User: One exposed phenylalanine stands out in this target's site, with side chains from the binder's second and third helices gathered around it. The target is a plastid lipid-associated protein/fibrillin conserved domain-containing protein from Cyanobacteriota, and the binder is an 85-residue minibinder.

Target sequence: MTPLQTRRHQLKTQLLQSINALEIEDAILPVEHPAIDQIICELETLNPIDQPLRQEHWPMLLGSWALVYASRGTVVTRRLGRQFPLPVSIQRVWQRLTDSEGTGAGIATENGAVLSLPLFGELTATAQGVWNPYEEGESARVSFGAFTVQATRLLGIAGLHLPQITVPVLEFLRQEALWITSYLDEDLRFGRGATGNLFVFRR

Starting binder: DDFDYEFDLDEDFDDFDEYFDKLYQQFKELMHSLIDLSDKTVLDLFKYFMAAVLFVEFLFGDGDDEAKFEYLDEVLEQFEKYENQ

How should I read the designs?

Model: That residue is the target's Phe172. All structures here are computed, so every effect on binding is a prediction, not a measurement. Each design makes replacements in the binder and is compared with the parent sequence, the best one so far.

User: What about D62E and K68E? The binder's loop residue Asp62 grazes target Ala194 and Thr195, and Lys68 in helix 3 rests on target Val76 and Phe172.

Model: Predicted binding is reduced. Glu62 meets target Thr195, while Glu68 moves to target Val75. Leaving Phe172 may matter, but neither replacement is isolated.

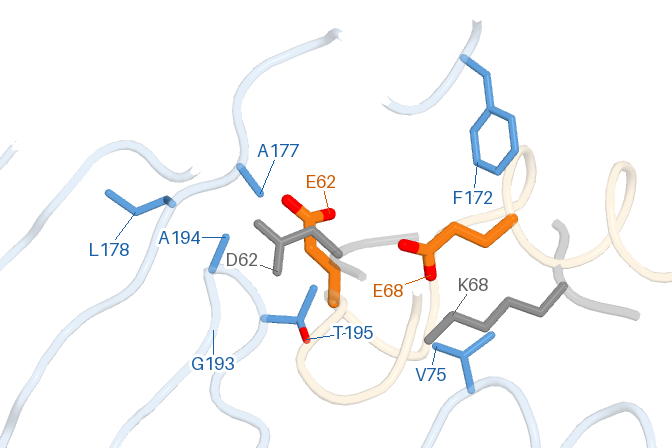
D62E and K68E near target Val75, Phe172 and Thr195, with old side chains gray, new ones orange and target residues blue. Each close-up shows one of several predicted models, with close polar atoms joined by dashes; a bond that most other predictions lack is treated as absent in the text.

User: And D2E, Y48W and L72Y? Binder Asp2 has no steady partner, Tyr48 in helix 2 touches target Phe84, Pro85, Val88 and Leu117, and Leu72 in helix 3 touches target Val76, Arg79 and Leu80.

Model: The predicted effect is negative. Glu2 hydrogen-bonds to target Gln150 and Tyr72 keeps the same partners. Trp48 shifts toward target Pro118 and Phe120, losing tyrosine's hydrogen bond to the target's Leu86 backbone. Its larger ring may fit poorly.

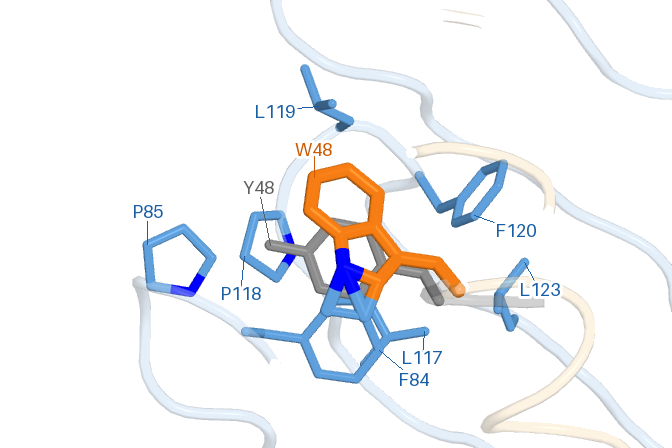
Y48W near target Phe84, Leu117 and Phe120.

User: What do L34N and G61Y do? Binder Leu34 in helix 1 lies against target Pro163, and loop residue Gly61 skims target Phe172 and Leu173.

Model: They are predicted to improve binding, and both are kept. Asn34 loosens from Pro163, but Tyr61 contacts target Phe144, Phe172, Leu173 and Ala177, plausibly filling hydrophobic space that glycine leaves empty.

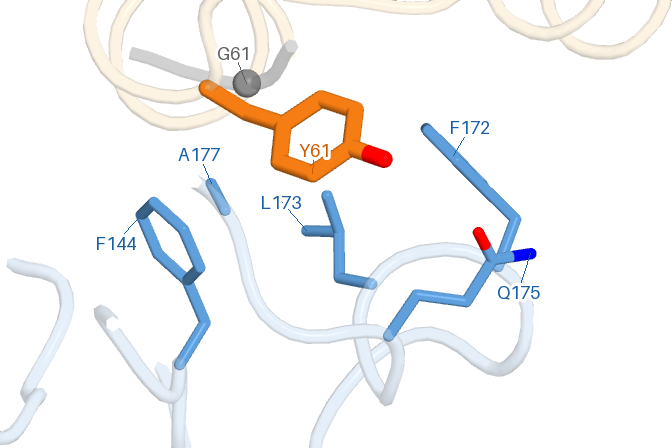
G61Y near target Phe144, Phe172 and Leu173.

User: How about E57G and Y61L? Binder Glu57 in helix 2 touches target Leu173, and Tyr61 has those new contacts.

Model: Predicted binding is essentially unchanged, so the parent sequence stays. Gly57 makes little contact, while Leu61 retains target Phe144 and Leu173. A smaller hydrophobic group may suffice there.

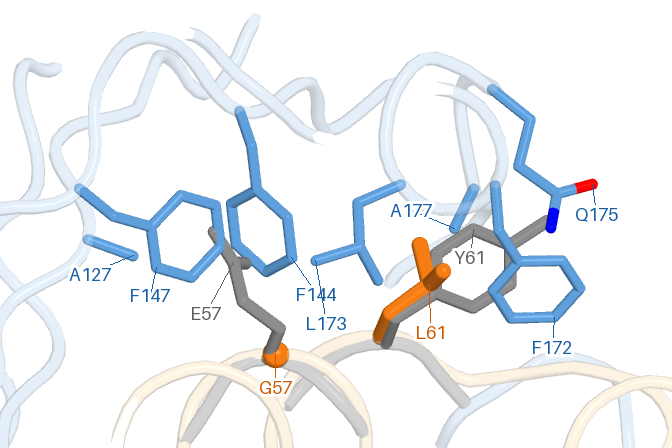
Y61L and E57G near target Phe144, Phe147 and Leu173.

User: Consider Y5S, N34M, L59I and F69D. In the binder's loops, Tyr5 pairs its backbone with target Gln164 and Thr166, and Leu59 touches target Ile28 and Leu67. Asn34 grazes target Pro163, and Phe69 in helix 3 covers target Val75, Val76 and Arg79.

Model: This set is predicted to impair binding. Met34 regains Pro163 and Asp69 forms a salt bridge with Arg79, but Ser5 disengages and Ile59 loses Leu67. Lost backbone pairing and packing may outweigh the gains.

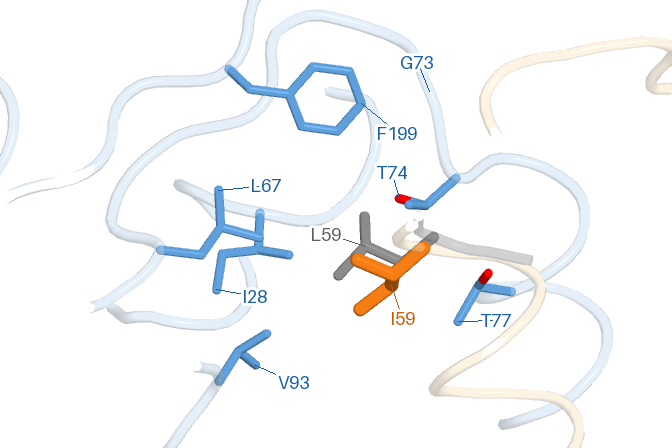
L59I near target Ile28 and Leu67.

User: What about D1Y and F55Y? Binder Asp1 has no stable contact, while Phe55 in helix 2 sits among target Ile28, Thr77, Ile90, Val93, Ala113 and Leu115.

Model: Predicted binding is reduced. Tyr1 stays free, and Tyr55 shifts away from target Ile90 and Val93 toward Leu80 and Val88. This greasy pocket probably accommodates a hydroxyl poorly.

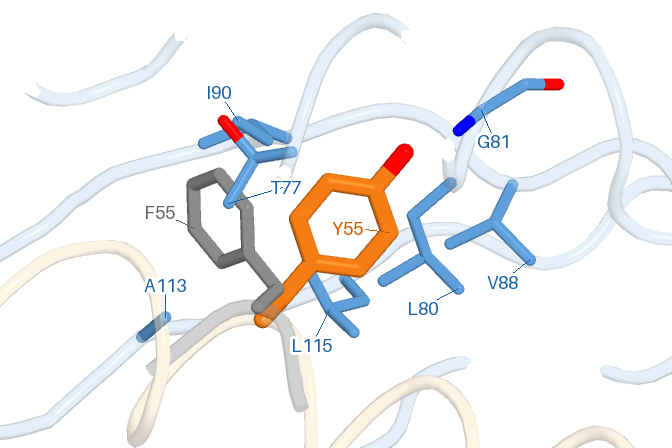
F55Y near target Thr77, Ile90 and Leu115.

User: And F55H, F60V, Y71M and D73Y? Binder Phe55 fills that pocket, and loop residue Phe60 touches target Leu67, Val93 and Phe201, among others. In helix 3, Tyr71 meets target Leu170 and Phe172, and Asp73 forms a salt bridge with target Arg79.

Model: The predicted effect is strongly negative. No reliable bound arrangement emerges, so new contacts cannot be read. Losing both phenyl rings and a charge pair is a plausible cause.

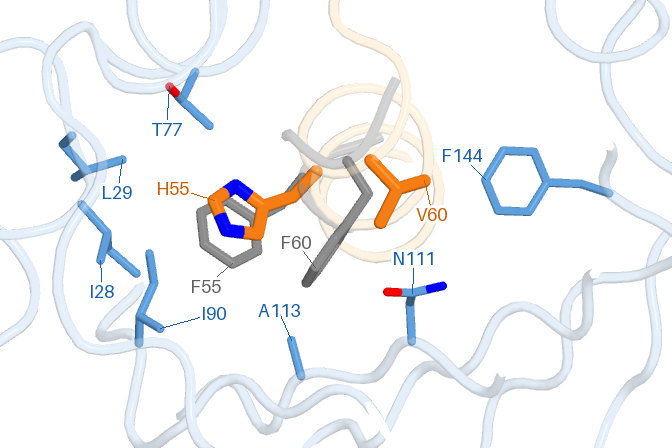
F55H and F60V with target Ile28, Ile90 and Asn111.

User: What does F58N do alone? Binder Phe58 ends helix 2, against target Val76 and Phe172.

Model: Predicted binding is improved, and F58N joins the parent sequence. Asn58 touches target Val75 and the binder shifts, bringing its Phe16 onto target Phe172. The smaller residue may let the whole interface settle better.

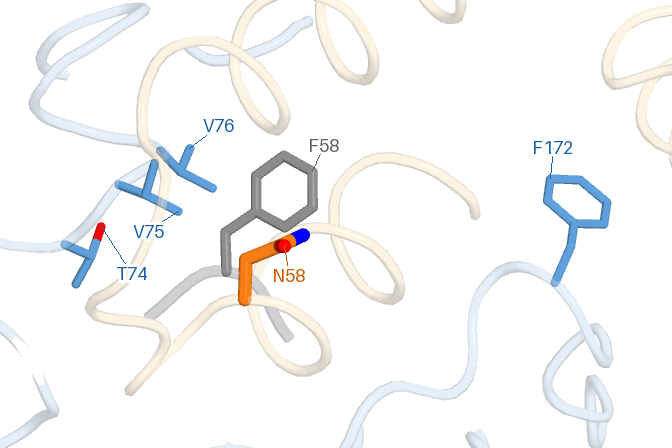
F58N near target Val75, Val76 and Phe172.

User: How about D4A, E57Q and L72G? Binder Asp4, in the N-terminal loop, touches target Gln164, Glu57 now meets target Phe147, and Leu72 leans on target Arg79.

Model: They are predicted to impair binding greatly. Gln57 keeps Phe147 and adds target Leu173, but Ala4 and Gly72 make only faint contact. Glycine removes packing and may also destabilize helix 3.

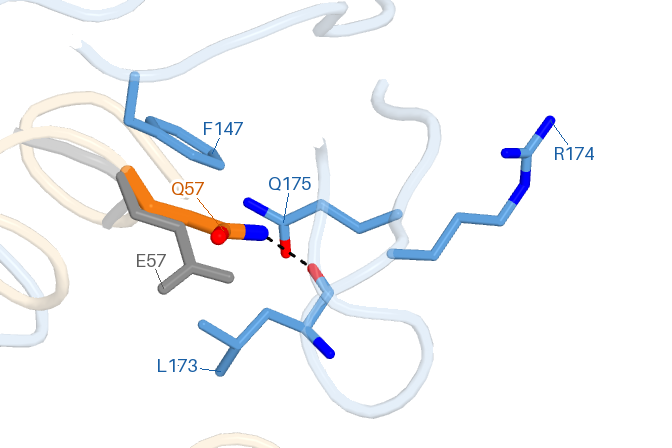
E57Q near target Phe147 and Leu173.

User: And D62E by itself? Binder Asp62 now hydrogen-bonds along the target's backbone from Ala194 to Asn197.

Model: Predicted binding is sharply reduced. Glu62 bonds to target Thr195 and Asn197, but the bonds to the backbone disappear. In this parent sequence, the extra methylene seems to spoil a close fit against the turn.

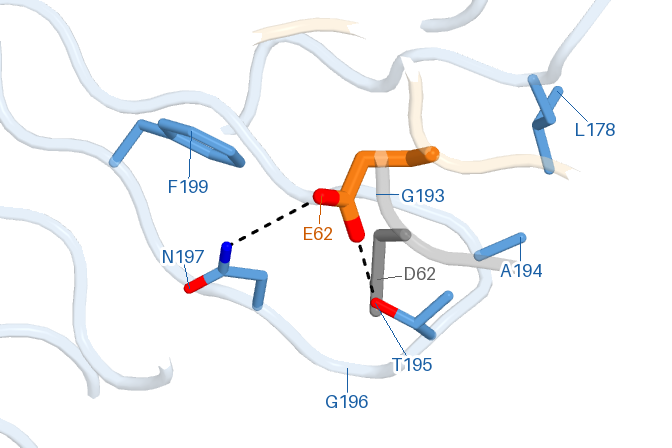
D62E near target Ala194, Thr195 and Asn197.

User: What about D4Q, D62T and K68V? Binder Asp4 touches target Gln164, Asp62 holds that turn, and Lys68 touches target Val75.

Model: The predicted effect is strongly negative. Gln4 keeps its partner and Val68 adds target Phe172, while Thr62 moves toward target Leu178 and Trp179. Losing the hydrogen bonds to the turn is the likeliest cost.

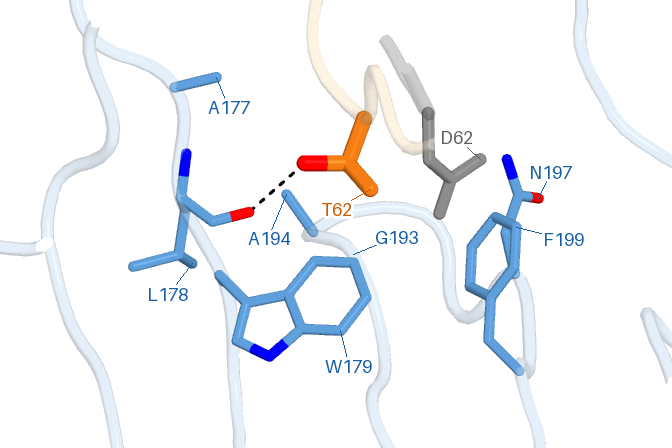
D62T near target Leu178, Trp179 and Gly193.

User: Consider D1L, F3Y and Y71I. Binder Asp1 is free, loop residue Phe3 touches target Pro163 and pairs with the target's Gln164 backbone, and Tyr71 rests on target Leu173.

Model: These are predicted to impair binding. Leu1 grazes target His161, Tyr3 preserves the old interactions, and Ile71 moves to target Phe172. The contacts offer no clear explanation.

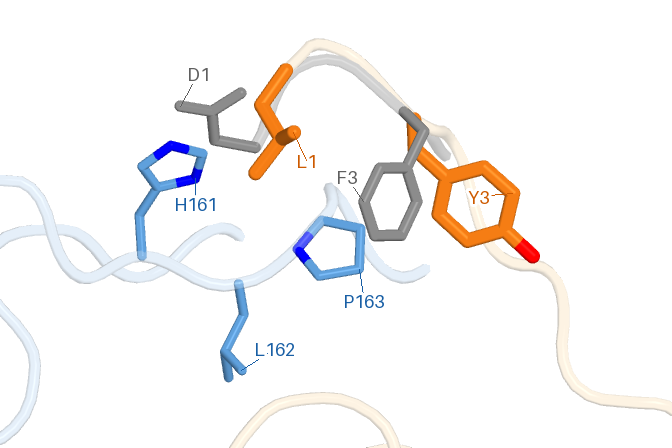
F3Y and D1L near target His161 and Pro163.

User: What do E6T, Y48F and A51F do? Binder loop residue Glu6 skims target Thr166. In helix 2, Tyr48 touches target Leu86, Val88, Leu117 and Phe120, and Ala51 touches target Phe84 and Pro85.

Model: The predicted effect is positive, and all three carry forward. Thr6 settles on Thr166, Phe48 nestles into the target strands between Leu115 and Leu123, and Phe51 reaches target Val76, Phe84, Val88 and Leu115. Dropping a hydroxyl and adding a ring probably suit this nonpolar surface, though the credit cannot be divided.

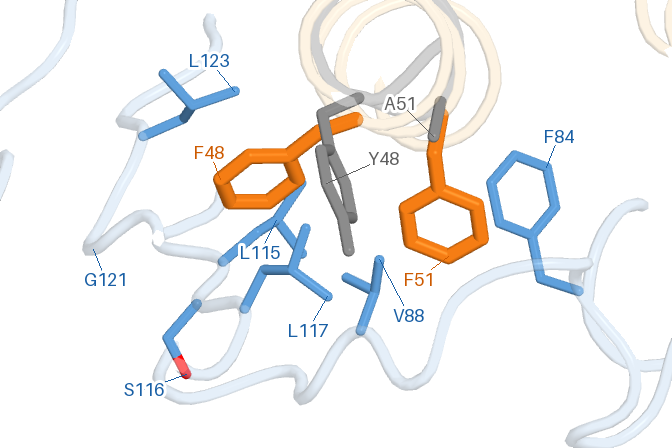
Y48F and A51F near target Phe84, Val88, Leu115 and Leu123.

User: And L54N with L72F? Binder Leu54 in helix 2 just brushes target Val76, and Leu72 touches target Val76 and Arg79.

Model: Predicted binding is about the same, and neither is kept. Asn54 remains peripheral, and Phe72 adds target Val75. Both positions appear to tolerate these side chains.

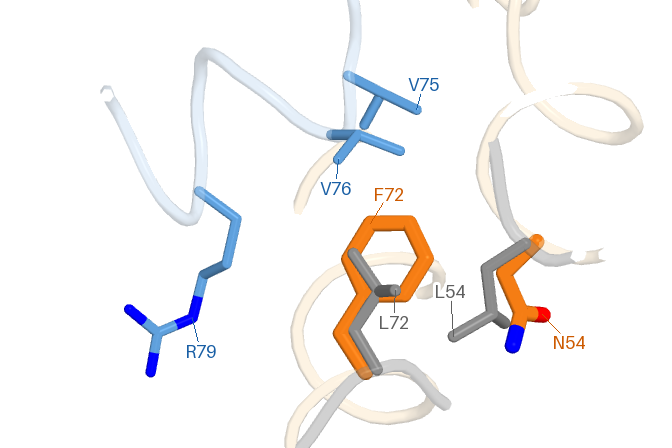
L72F and L54N near target Val75, Val76 and Arg79.

User: How about M31K, F60L, Y71E and D73S? Binder Met31 in helix 1 touches target Leu162, and Phe60 sits among target Leu67, Gln95, Asn111, Trp179, Phe199 and Phe201. Tyr71 meets target Leu173, and Asp73 pairs with target Arg79.

Model: Predicted binding is reduced. Lys31 loses contact, Leu60 no longer reaches Gln95 or Asn111, Glu71 lies on target Leu170 and Phe172, and Ser73 trades the salt bridge for a hydrogen bond. Thinner packing and charges near nonpolar surfaces could both contribute.

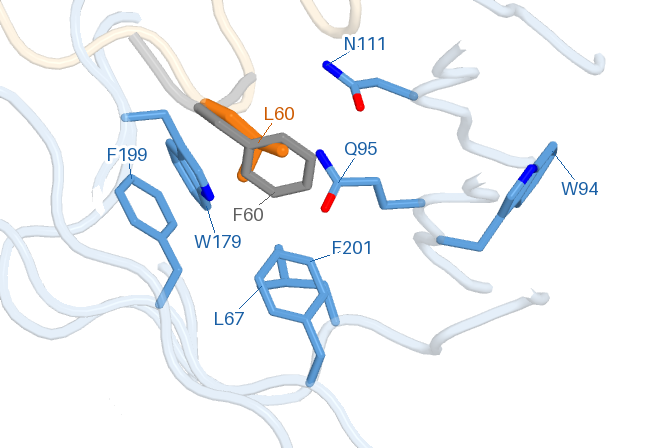
F60L near target Leu67, Trp179 and Phe201.

User: What about F48L, Y61N and Y71L? Binder Phe48 lies along the target strands, Tyr61 currently touches target Val75, and Tyr71 touches target Leu173.

Model: This design is predicted to impair binding severely. Leu48 contacts only target Pro85 and Leu117, Asn61 makes glancing contacts, and Leu71 has no steady partner. Removing these rings together probably leaves too much surface unfilled.

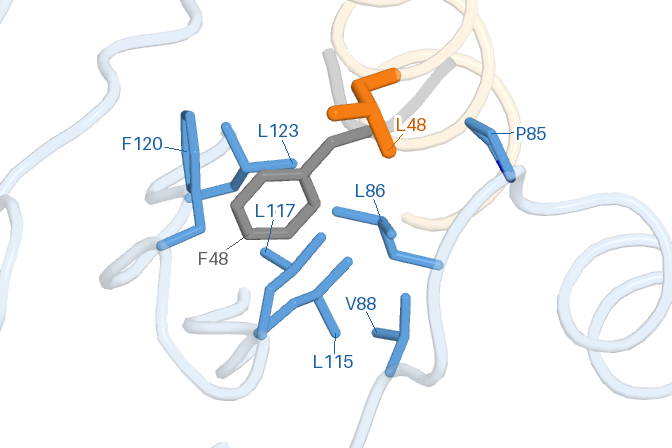
F48L near target Pro85, Leu117 and Phe120.

User: And D4S, L59F, D62E and F69E? Binder Asp4 grazes target Pro163 and Gln164, and Leu59 touches target Val93. Asp62 holds the turn and pairs with target Arg72, while Phe69 covers target Val75, Arg78 and Arg79.

Model: Predicted binding is improved, and all four are kept. Ser4 stays peripheral, Phe59 reaches target Ile28, Leu67, Thr77, Val93 and Phe199, and Glu69 forms a salt bridge with Arg79. Glu62 here retains bonds to the target's Ala194 and Thr195 backbone. Since D62E alone is unfavorable in an earlier parent sequence, the other replacements may offset its cost or help it fit.

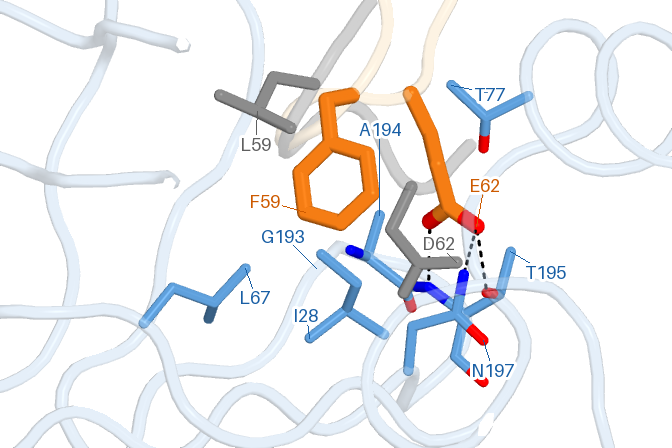
D62E and L59F near target Ile28, Leu67, Ala194 and Thr195.

User: Which design is best overall?

Model: That one, with predicted binding greatly improved over the start. It carries D4S, E6T, L34N, Y48F, A51F, F58N, L59F, G61Y, D62E and F69E.

Final binder: DDFSYTFDLDEDFDDFDEYFDKLYQQFKELMHSNIDLSDKTVLDLFKFFMFAVLFVENFFYEGDDEAKEEYLDEVLEQFEKYENQ

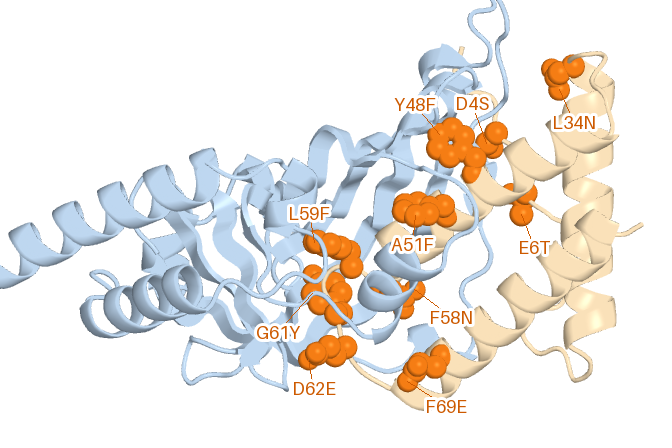
The final complex, with the target pale blue, the binder pale orange and side chains that differ from the start as orange spheres.

User: So what does this target want from a binder?

Model: The predictions favor an aromatic core on helix 2 and the following loop. Phenylalanines at binder positions 48 and 51 cover target Val88 and Leu115, those at 55, 59 and 60 fill the hydrophobic region around target Val93, and Tyr61 reaches target Phe144. At binder position 58, the smaller asparagine is favored over phenylalanine.

Around that core, they favor backbone pairing from binder positions 3 and 5 to the target strand around Gln164 and Thr166, acidic residues at 69 and 73 facing target Arg79, and a carboxylate at 62 that reaches the target's Ala194 and Thr195 backbone, with the tolerated length depending on context.

Although most evidence comes from grouped replacements, the predictions argue against polar rings at binder position 55, tryptophan or leucine at 48, smaller side chains at 60, threonine at 62 and glycine at 72.